Biochemist: The target is a flavin reductase like domain-containing protein from Chloroflexota.

Target sequence: MPRQPINIEDLSLQPHFLFHHRSVLLTCGDYLTEDFNAMTIGWGALGTMWSRPFAFVAVRHSRYTYQFMEKYDSFTVSAFPEQYHDALKLLGSRSGRDGDKIAASGLNPEASVAISAPSFKEAELVLECHKIYADDLNPAHFLDETIENHYPTRDYHCIYYGEIVAVTGIDNYRA

Starting minibinder: SPEARQALLLRLLARDAVPRMSEADRAEFRELAKQYSGSDDRRDELAGEITAFARRFLSDEEFDAVVAEWERLIQ

Co-folded model of the target and the binder:
Amino acid sequence: MPRQPINIEDLSLQPHFLFHHRSVLLTCGDYLTEDFNAMTIGWGALGTMWSRPFAFVAVRHSRYTYQFMEKYDSFTVSAFPEQYHDALKLLGSRSGRDGDKIAASGLNPEASVAISAPSFKEAELVLECHKIYADDLNPAHFLDETIENHYPTRDYHCIYYGEIVAVTGIDNYRA
Amino acid sequence: SPEARQALLLRLLARDAVPRMSEADRAEFRELAKQYSGSDDRRDELAGEITAFARRFLSDEEFDAVVAEWERLIQ
């Protein structure tokens, strides 16, 4: 079934299953100009801050997608049916600088309803987000010293809060 | 916003028209899109040019369907 609009107050999902177990695709750029990049992420959060529903995502400065996240005002977070596991693995495994990476994945970019960043036809859930806050993780603020083990080359994440401005999904994501 | 509604229409037109373009036409369309995205004072003019360009690749029925979809989405 194609995705349908979901009111944010009716959104139902399990964040730890979505991010940590299944993984999601972070996409940033401009669909109209065909200038965009995507990467698979397993770290994220959903919540409310500043009275705005948000998606929280993190991108290492070394990843090609980081340049797009800095350049553009919007991004999507997309979940896919299990059959696309190999596509997500490909998109998480290397730089997306090569022009064929998304084509090689078999995923098809699609116009988003509220923002410039693309969605994908095969996604079962899309969160369309406007960036409202960004910051670099400061290792001096790691209160648990073992967090540093994720950064052996000091390649810390830039974090982004994106206000969720539209949601489309299959009925499984509606309460 | 009026700007967001306009941009959505252009994205929907591009969705349906771009797959039908030759490589040369697609490159020309992309340059118009870049000008649109980088301009405030020529935005409406460039939106019209993008619309006219995309329309060359759509039947009247297909164009009307895109406009109807757009109207439902901006309600």

Structural biologist: All the structures and effects here come from computation, not from experiment.

Biochemist: What happens with the binder swaps L8F, R11M and K34G?

Structural biologist: Together they are predicted to destabilize the complex greatly. In the starting binder, L8 rests on target V113 and K34 on target T33, while R11 lies against target Y31 and S116 and hydrogen-bonds to the backbone of S112 and I115. Methionine cannot make those bonds, but the mutant cannot be placed reliably, so no single swap takes the blame.

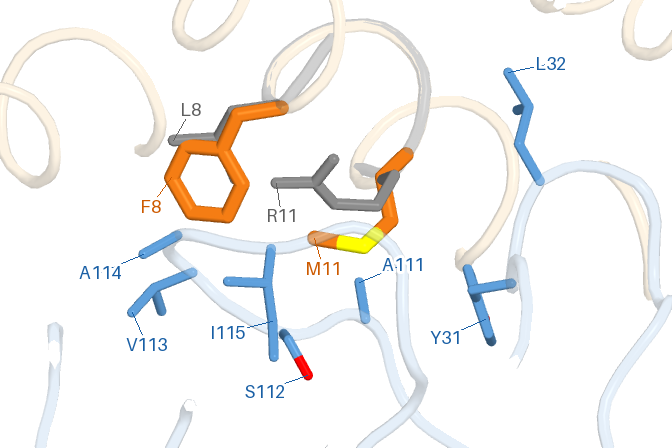
R11M and L8F are overlaid on the starting pose near target Y31 and V113, with old side chains gray, new ones orange and target residues blue. Each close-up shows one of several predicted models, with close polar atoms joined by dashes; the text follows the consensus of the predictions, so the two can differ.

Biochemist: And S37K with E62Q?

Structural biologist: This pair is predicted to stabilize the complex and becomes the template, the design that further swaps build on. Binder S37 only hydrogen-bonds to target D30. The longer, positive lysine forms a salt bridge with D30, lies against T33 and hydrogen-bonds to S116. Binder R26 also settles against target E34. Position 62 makes no lasting contact, so K37 is the likelier cause, though it is not isolated.

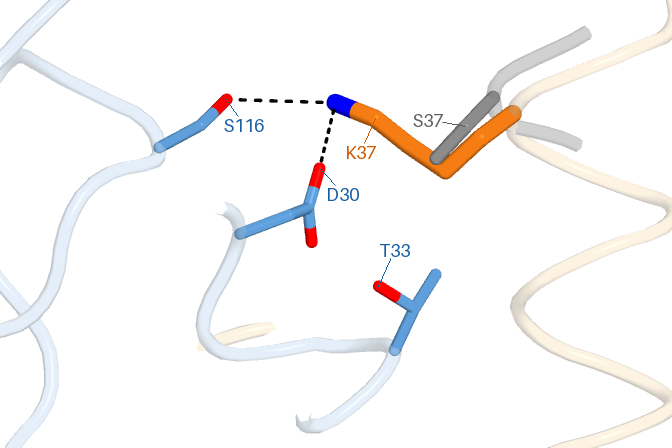
S37K is shown with target D30, T33 and S116.

Biochemist: What about V18L and R20N?

Structural biologist: They are predicted to destabilize the complex. Leucine meets target E34 more fully than valine does, but binder R26 loses its packing there, and position 20 stays off the target. A larger greasy group may be a poor neighbor for that carboxylate.

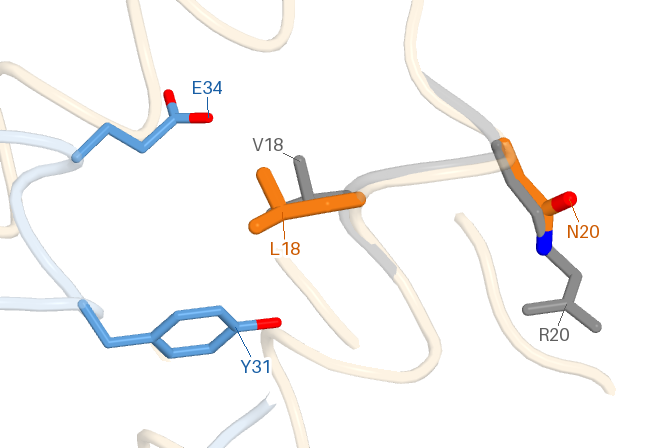
V18L and R20N appear with target Y31 and E34.

Biochemist: What does L12G do alone?

Structural biologist: It is predicted to destabilize the complex severely. Binder L12 only grazes target A111, and the mutant has no dependable pose, so contacts explain little. Glycine may weaken the binder's first helix.

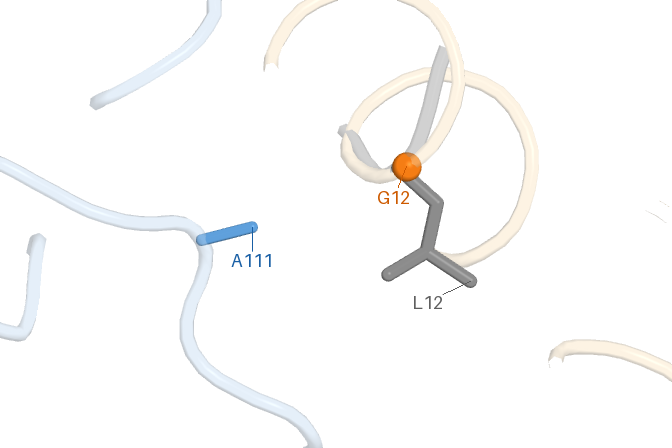
L12G is overlaid on the template's pose beside target A111.

Biochemist: And R15V?

Structural biologist: A large destabilization is predicted. Binder R15 lies against target Y31; valine keeps that contact and adds A111, so the loss is not obvious from contacts. Perhaps the long, charged arginine suits the aromatic ring better, and branched valine suits a helix less.

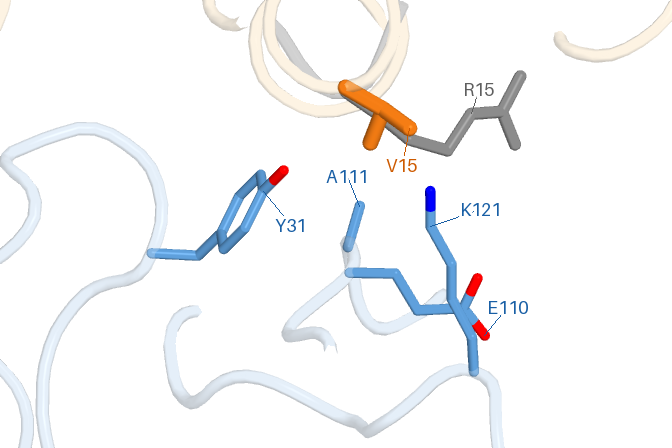
R15V is shown among target Y31, E110, A111 and K121.

Biochemist: How does V18R fare?

Structural biologist: It is predicted to stabilize the complex and joins the template. Where valine merely brushes target E34, arginine forms a salt bridge with it, lies along Y31 and hydrogen-bonds to the backbone of Y31 and L32. Given the earlier leucine mutant, charge and hydrogen bonding probably matter more than added bulk.

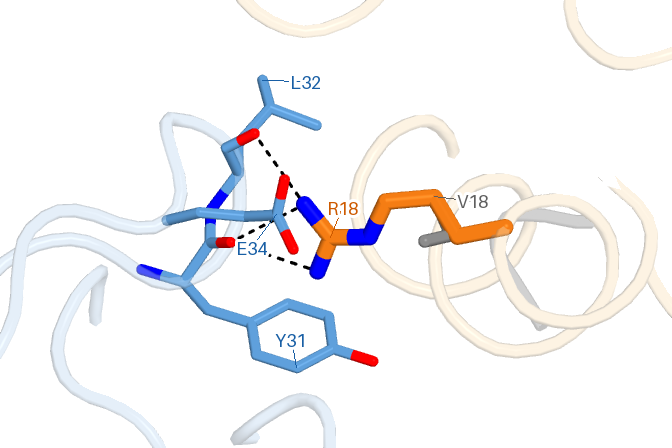
V18R appears beside target Y31, L32 and E34.

Biochemist: What about E3R, Q35A and K37A?

Structural biologist: Predicted stability is about the same, so the template stays. Binder positions 3 and 35 make no lasting contact, and A37 only skims target D30 and T33. Losing lysine's salt bridge and hydrogen bond at no apparent cost is unexplained: either they are dispensable here or the other swaps compensate.

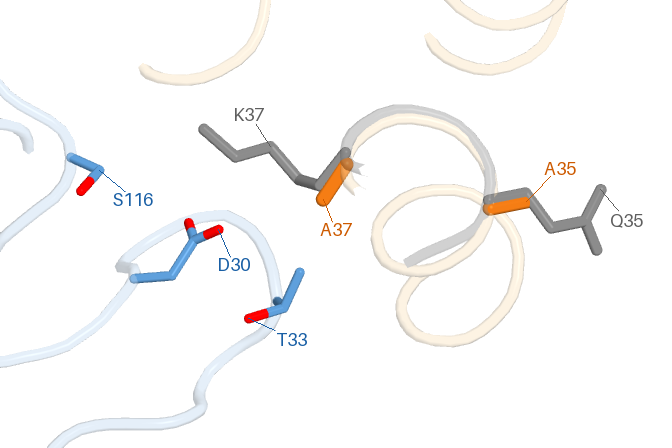
K37A and Q35A are shown with target D30, T33 and S116.

Biochemist: And two phenylalanines, L12F and R15F?

Structural biologist: They are predicted to destabilize the complex greatly. In the template, L12 sits at the edge of target A111 and R15 against Y31. The mutant has no trustworthy placement, so I can only suggest that rigid rings fit this part of the first helix poorly.

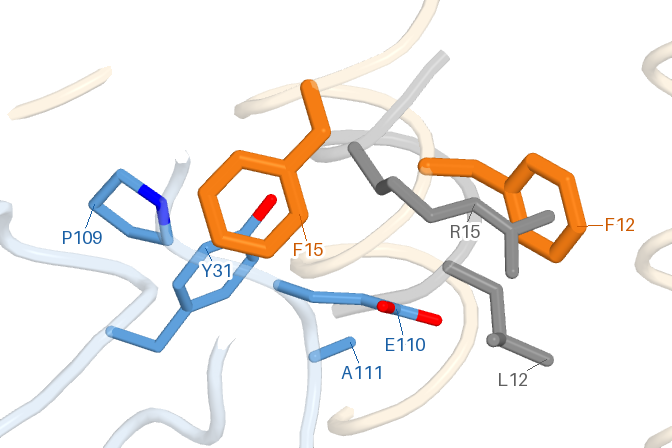
R15F and L12F are overlaid on the template's pose near target Y31, P109, E110 and A111.

Biochemist: What comes of A7D, D60S and V67I?

Structural biologist: The trio is predicted to stabilize the complex, and all three enter the template. Position 7 is in the binder's first helix, and 60 and 67 are in its fourth; none holds a target contact before or after. Binder R30 gains packing against target E34, so the benefit may be indirect, and I cannot assign it to one swap.

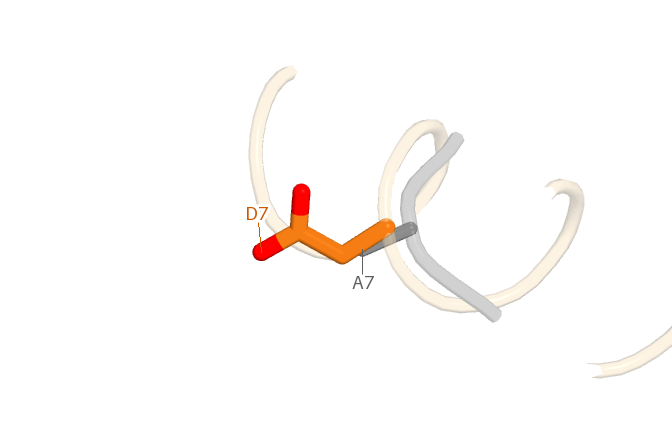
A7D is shown with no target residue near enough to draw.

Biochemist: And D40E with R55K?

Structural biologist: These are predicted to leave stability essentially unchanged and are not kept. Both preserve charge and make no steady target contact, 40 from a binder loop and 55 from the third helix.

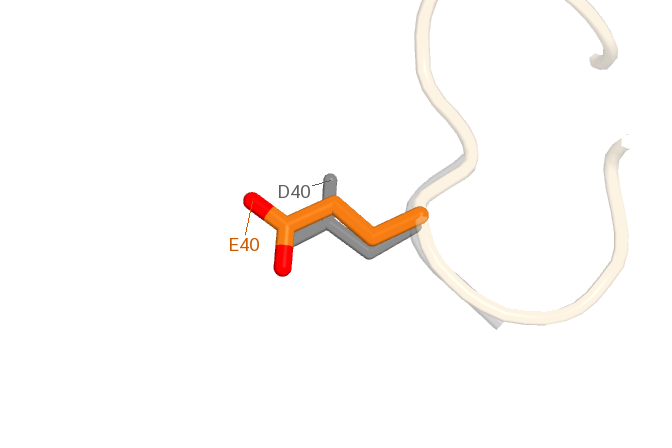
D40E appears without any nearby target residue.

Biochemist: What about P2R and L73N?

Structural biologist: No real change is predicted, and the template stands. Binder position 2 stays clear of the target. In the template, L73 has no lasting contact either, and asparagine only grazes target V113, apparently too lightly to matter.

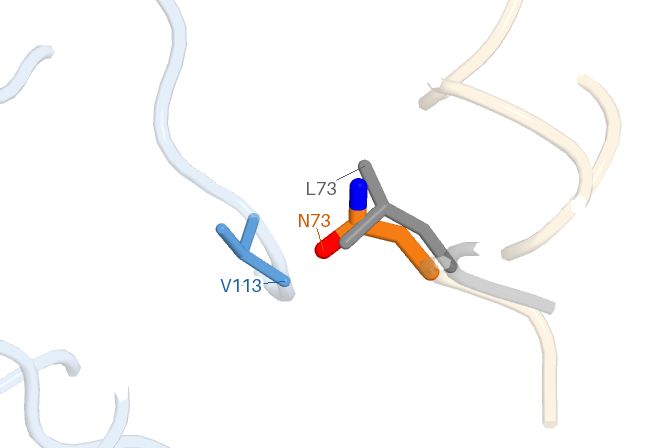
L73N is shown beside target V113.

Biochemist: How do R11M, A33W and K37R behave together?

Structural biologist: This mutant is predicted to destabilize the complex strongly. M11 loses the backbone hydrogen bonds to target S112 and I115. W33 touches target L32 but no longer T33, and R37 retains only the D30 salt bridge. Binder L8, L10 and R15 lose their usual partners while A14, R15 and R18 find new contacts, suggesting that the first helix shifts. Any of the swaps could contribute.

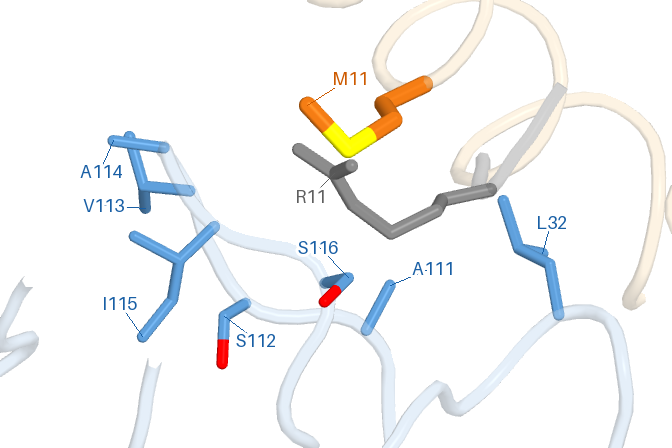
R11M appears with target L32 and the loop from A111 to S116.

Biochemist: And R30K with Y36V?

Structural biologist: The prediction is a large destabilization. On the second helix, R30 forms a salt bridge with target E34, which the shorter lysine hardly reaches. Valine loses the contact Y36 makes with target L32. Binder R18 also loses its packing against Y31, and K37 its bond to S116. Reach seems important, though the two swaps cannot be separated.

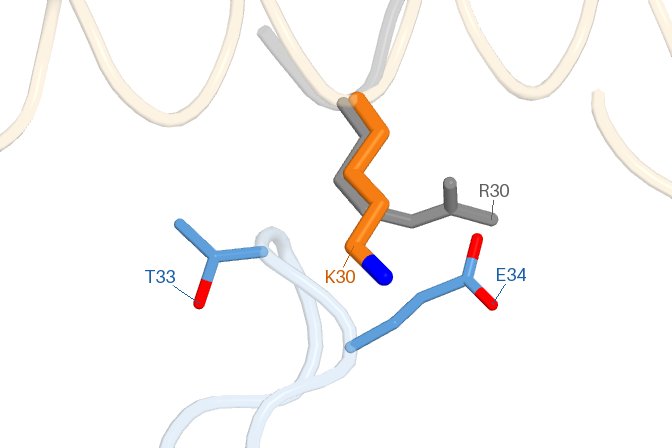
R30K is shown with target T33 and E34.

Biochemist: What about R18F and K37H?

Structural biologist: They are predicted to destabilize the complex sharply. Phenylalanine still lies against target Y31 and E34 but cannot supply arginine's salt bridge or backbone hydrogen bonds. Histidine hydrogen-bonds to target D30, giving up the salt bridge and the T33 and S116 contacts. Since the mutant carrying K37A is tolerated, I suspect R18F more.

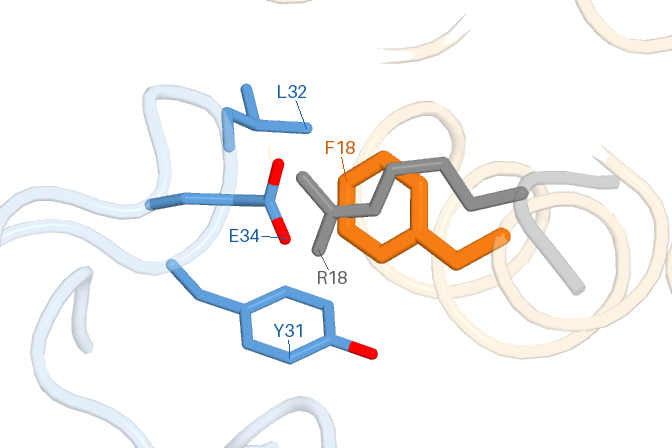
R18F appears beside target Y31, L32 and E34.

Biochemist: What does R30F do by itself?

Structural biologist: It is predicted to destabilize the complex greatly. The ring rests on target T33, and the E34 salt bridge disappears. Binder K37 picks up target L32, while R18 loses its packing against Y31. Together with the lysine mutant, this suggests that position 30 needs both positive charge and arginine's reach.

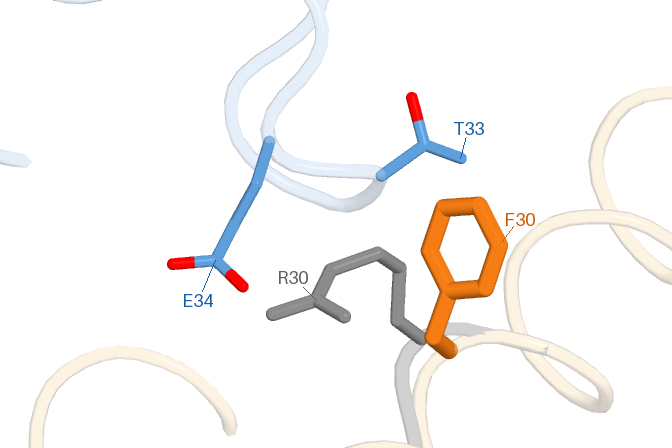
R30F is shown with target T33 and E34.

Biochemist: And R55K alone?

Structural biologist: Predicted stability hardly moves, so it is not adopted. Neither side chain engages the target from the third helix.

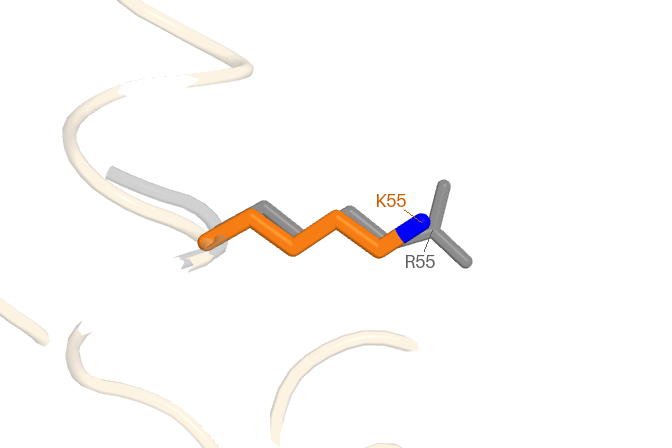
R55K appears with no target residue in range.

Biochemist: What about R11W?

Structural biologist: It is predicted to destabilize the complex severely. Tryptophan lies against target L32, A114, I115 and S116, but gives up the Y31 contact and the backbone bonds to S112 and I115. Binder R18, R30 and K37 lose contacts too. As the methionine mutants also suggest, nonpolar contact seems no substitute for arginine's hold on that loop.

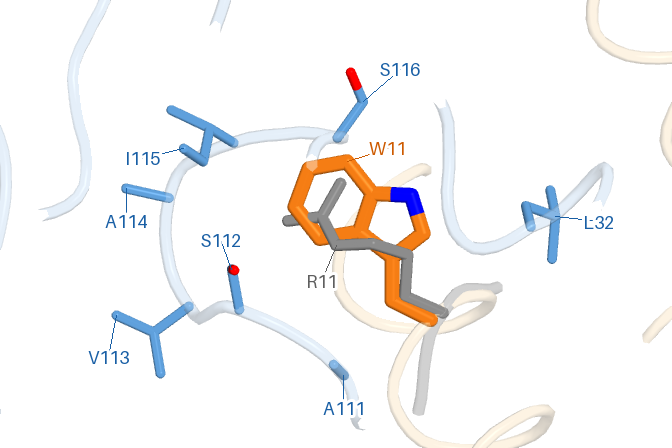
R11W is shown with target L32 and the loop from A111 to S116.

Biochemist: Which design comes out best overall?

Structural biologist: The template carrying A7D, V18R, S37K, D60S, E62Q and V67I. Its complex is predicted to be far more stable than the starting one, with a confidently modelled interface.

Final sequence: SPEARQDLLLRLLARDARPRMSEADRAEFRELAKQYKGSDDRRDELAGEITAFARRFLSSEQFDAVIAEWERLIQ

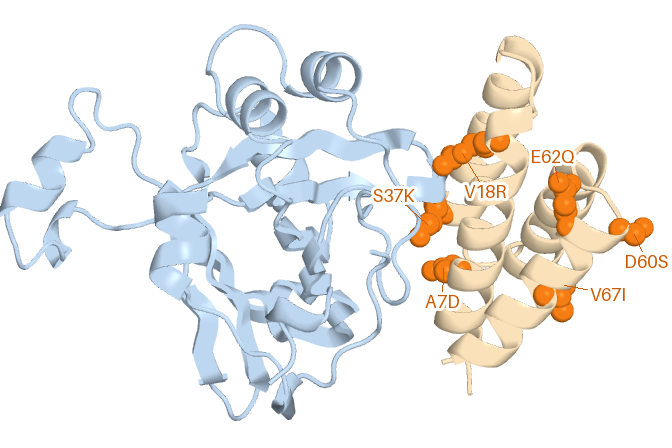
The whole final complex is shown with the target pale blue, the binder pale orange and the changed side chains as orange spheres.

Biochemist: So what does this target want from a binder?

Structural biologist: The predictions favor long, positive side chains on the first two helices: R11 to bond with the backbone of target S112 and I115, R15 against Y31, R18 linking E34 with the backbone of Y31 and L32, and R26 and R30 pairing with E34. Lysine at binder position 37 suits target D30, though it seems less essential.

Around these, the modelled binder covers target L32 with L10, F29, A33 and Y36, V113 with L8, and T33 with A33 and K34, although no mutant tests those positions singly. The predictions argue against aromatic or shorter side chains in place of the arginines at 11, 15, 18 and 30, and against glycine at 12. Conservative swaps away from the interface, as at 40 and 55, are expected to matter little.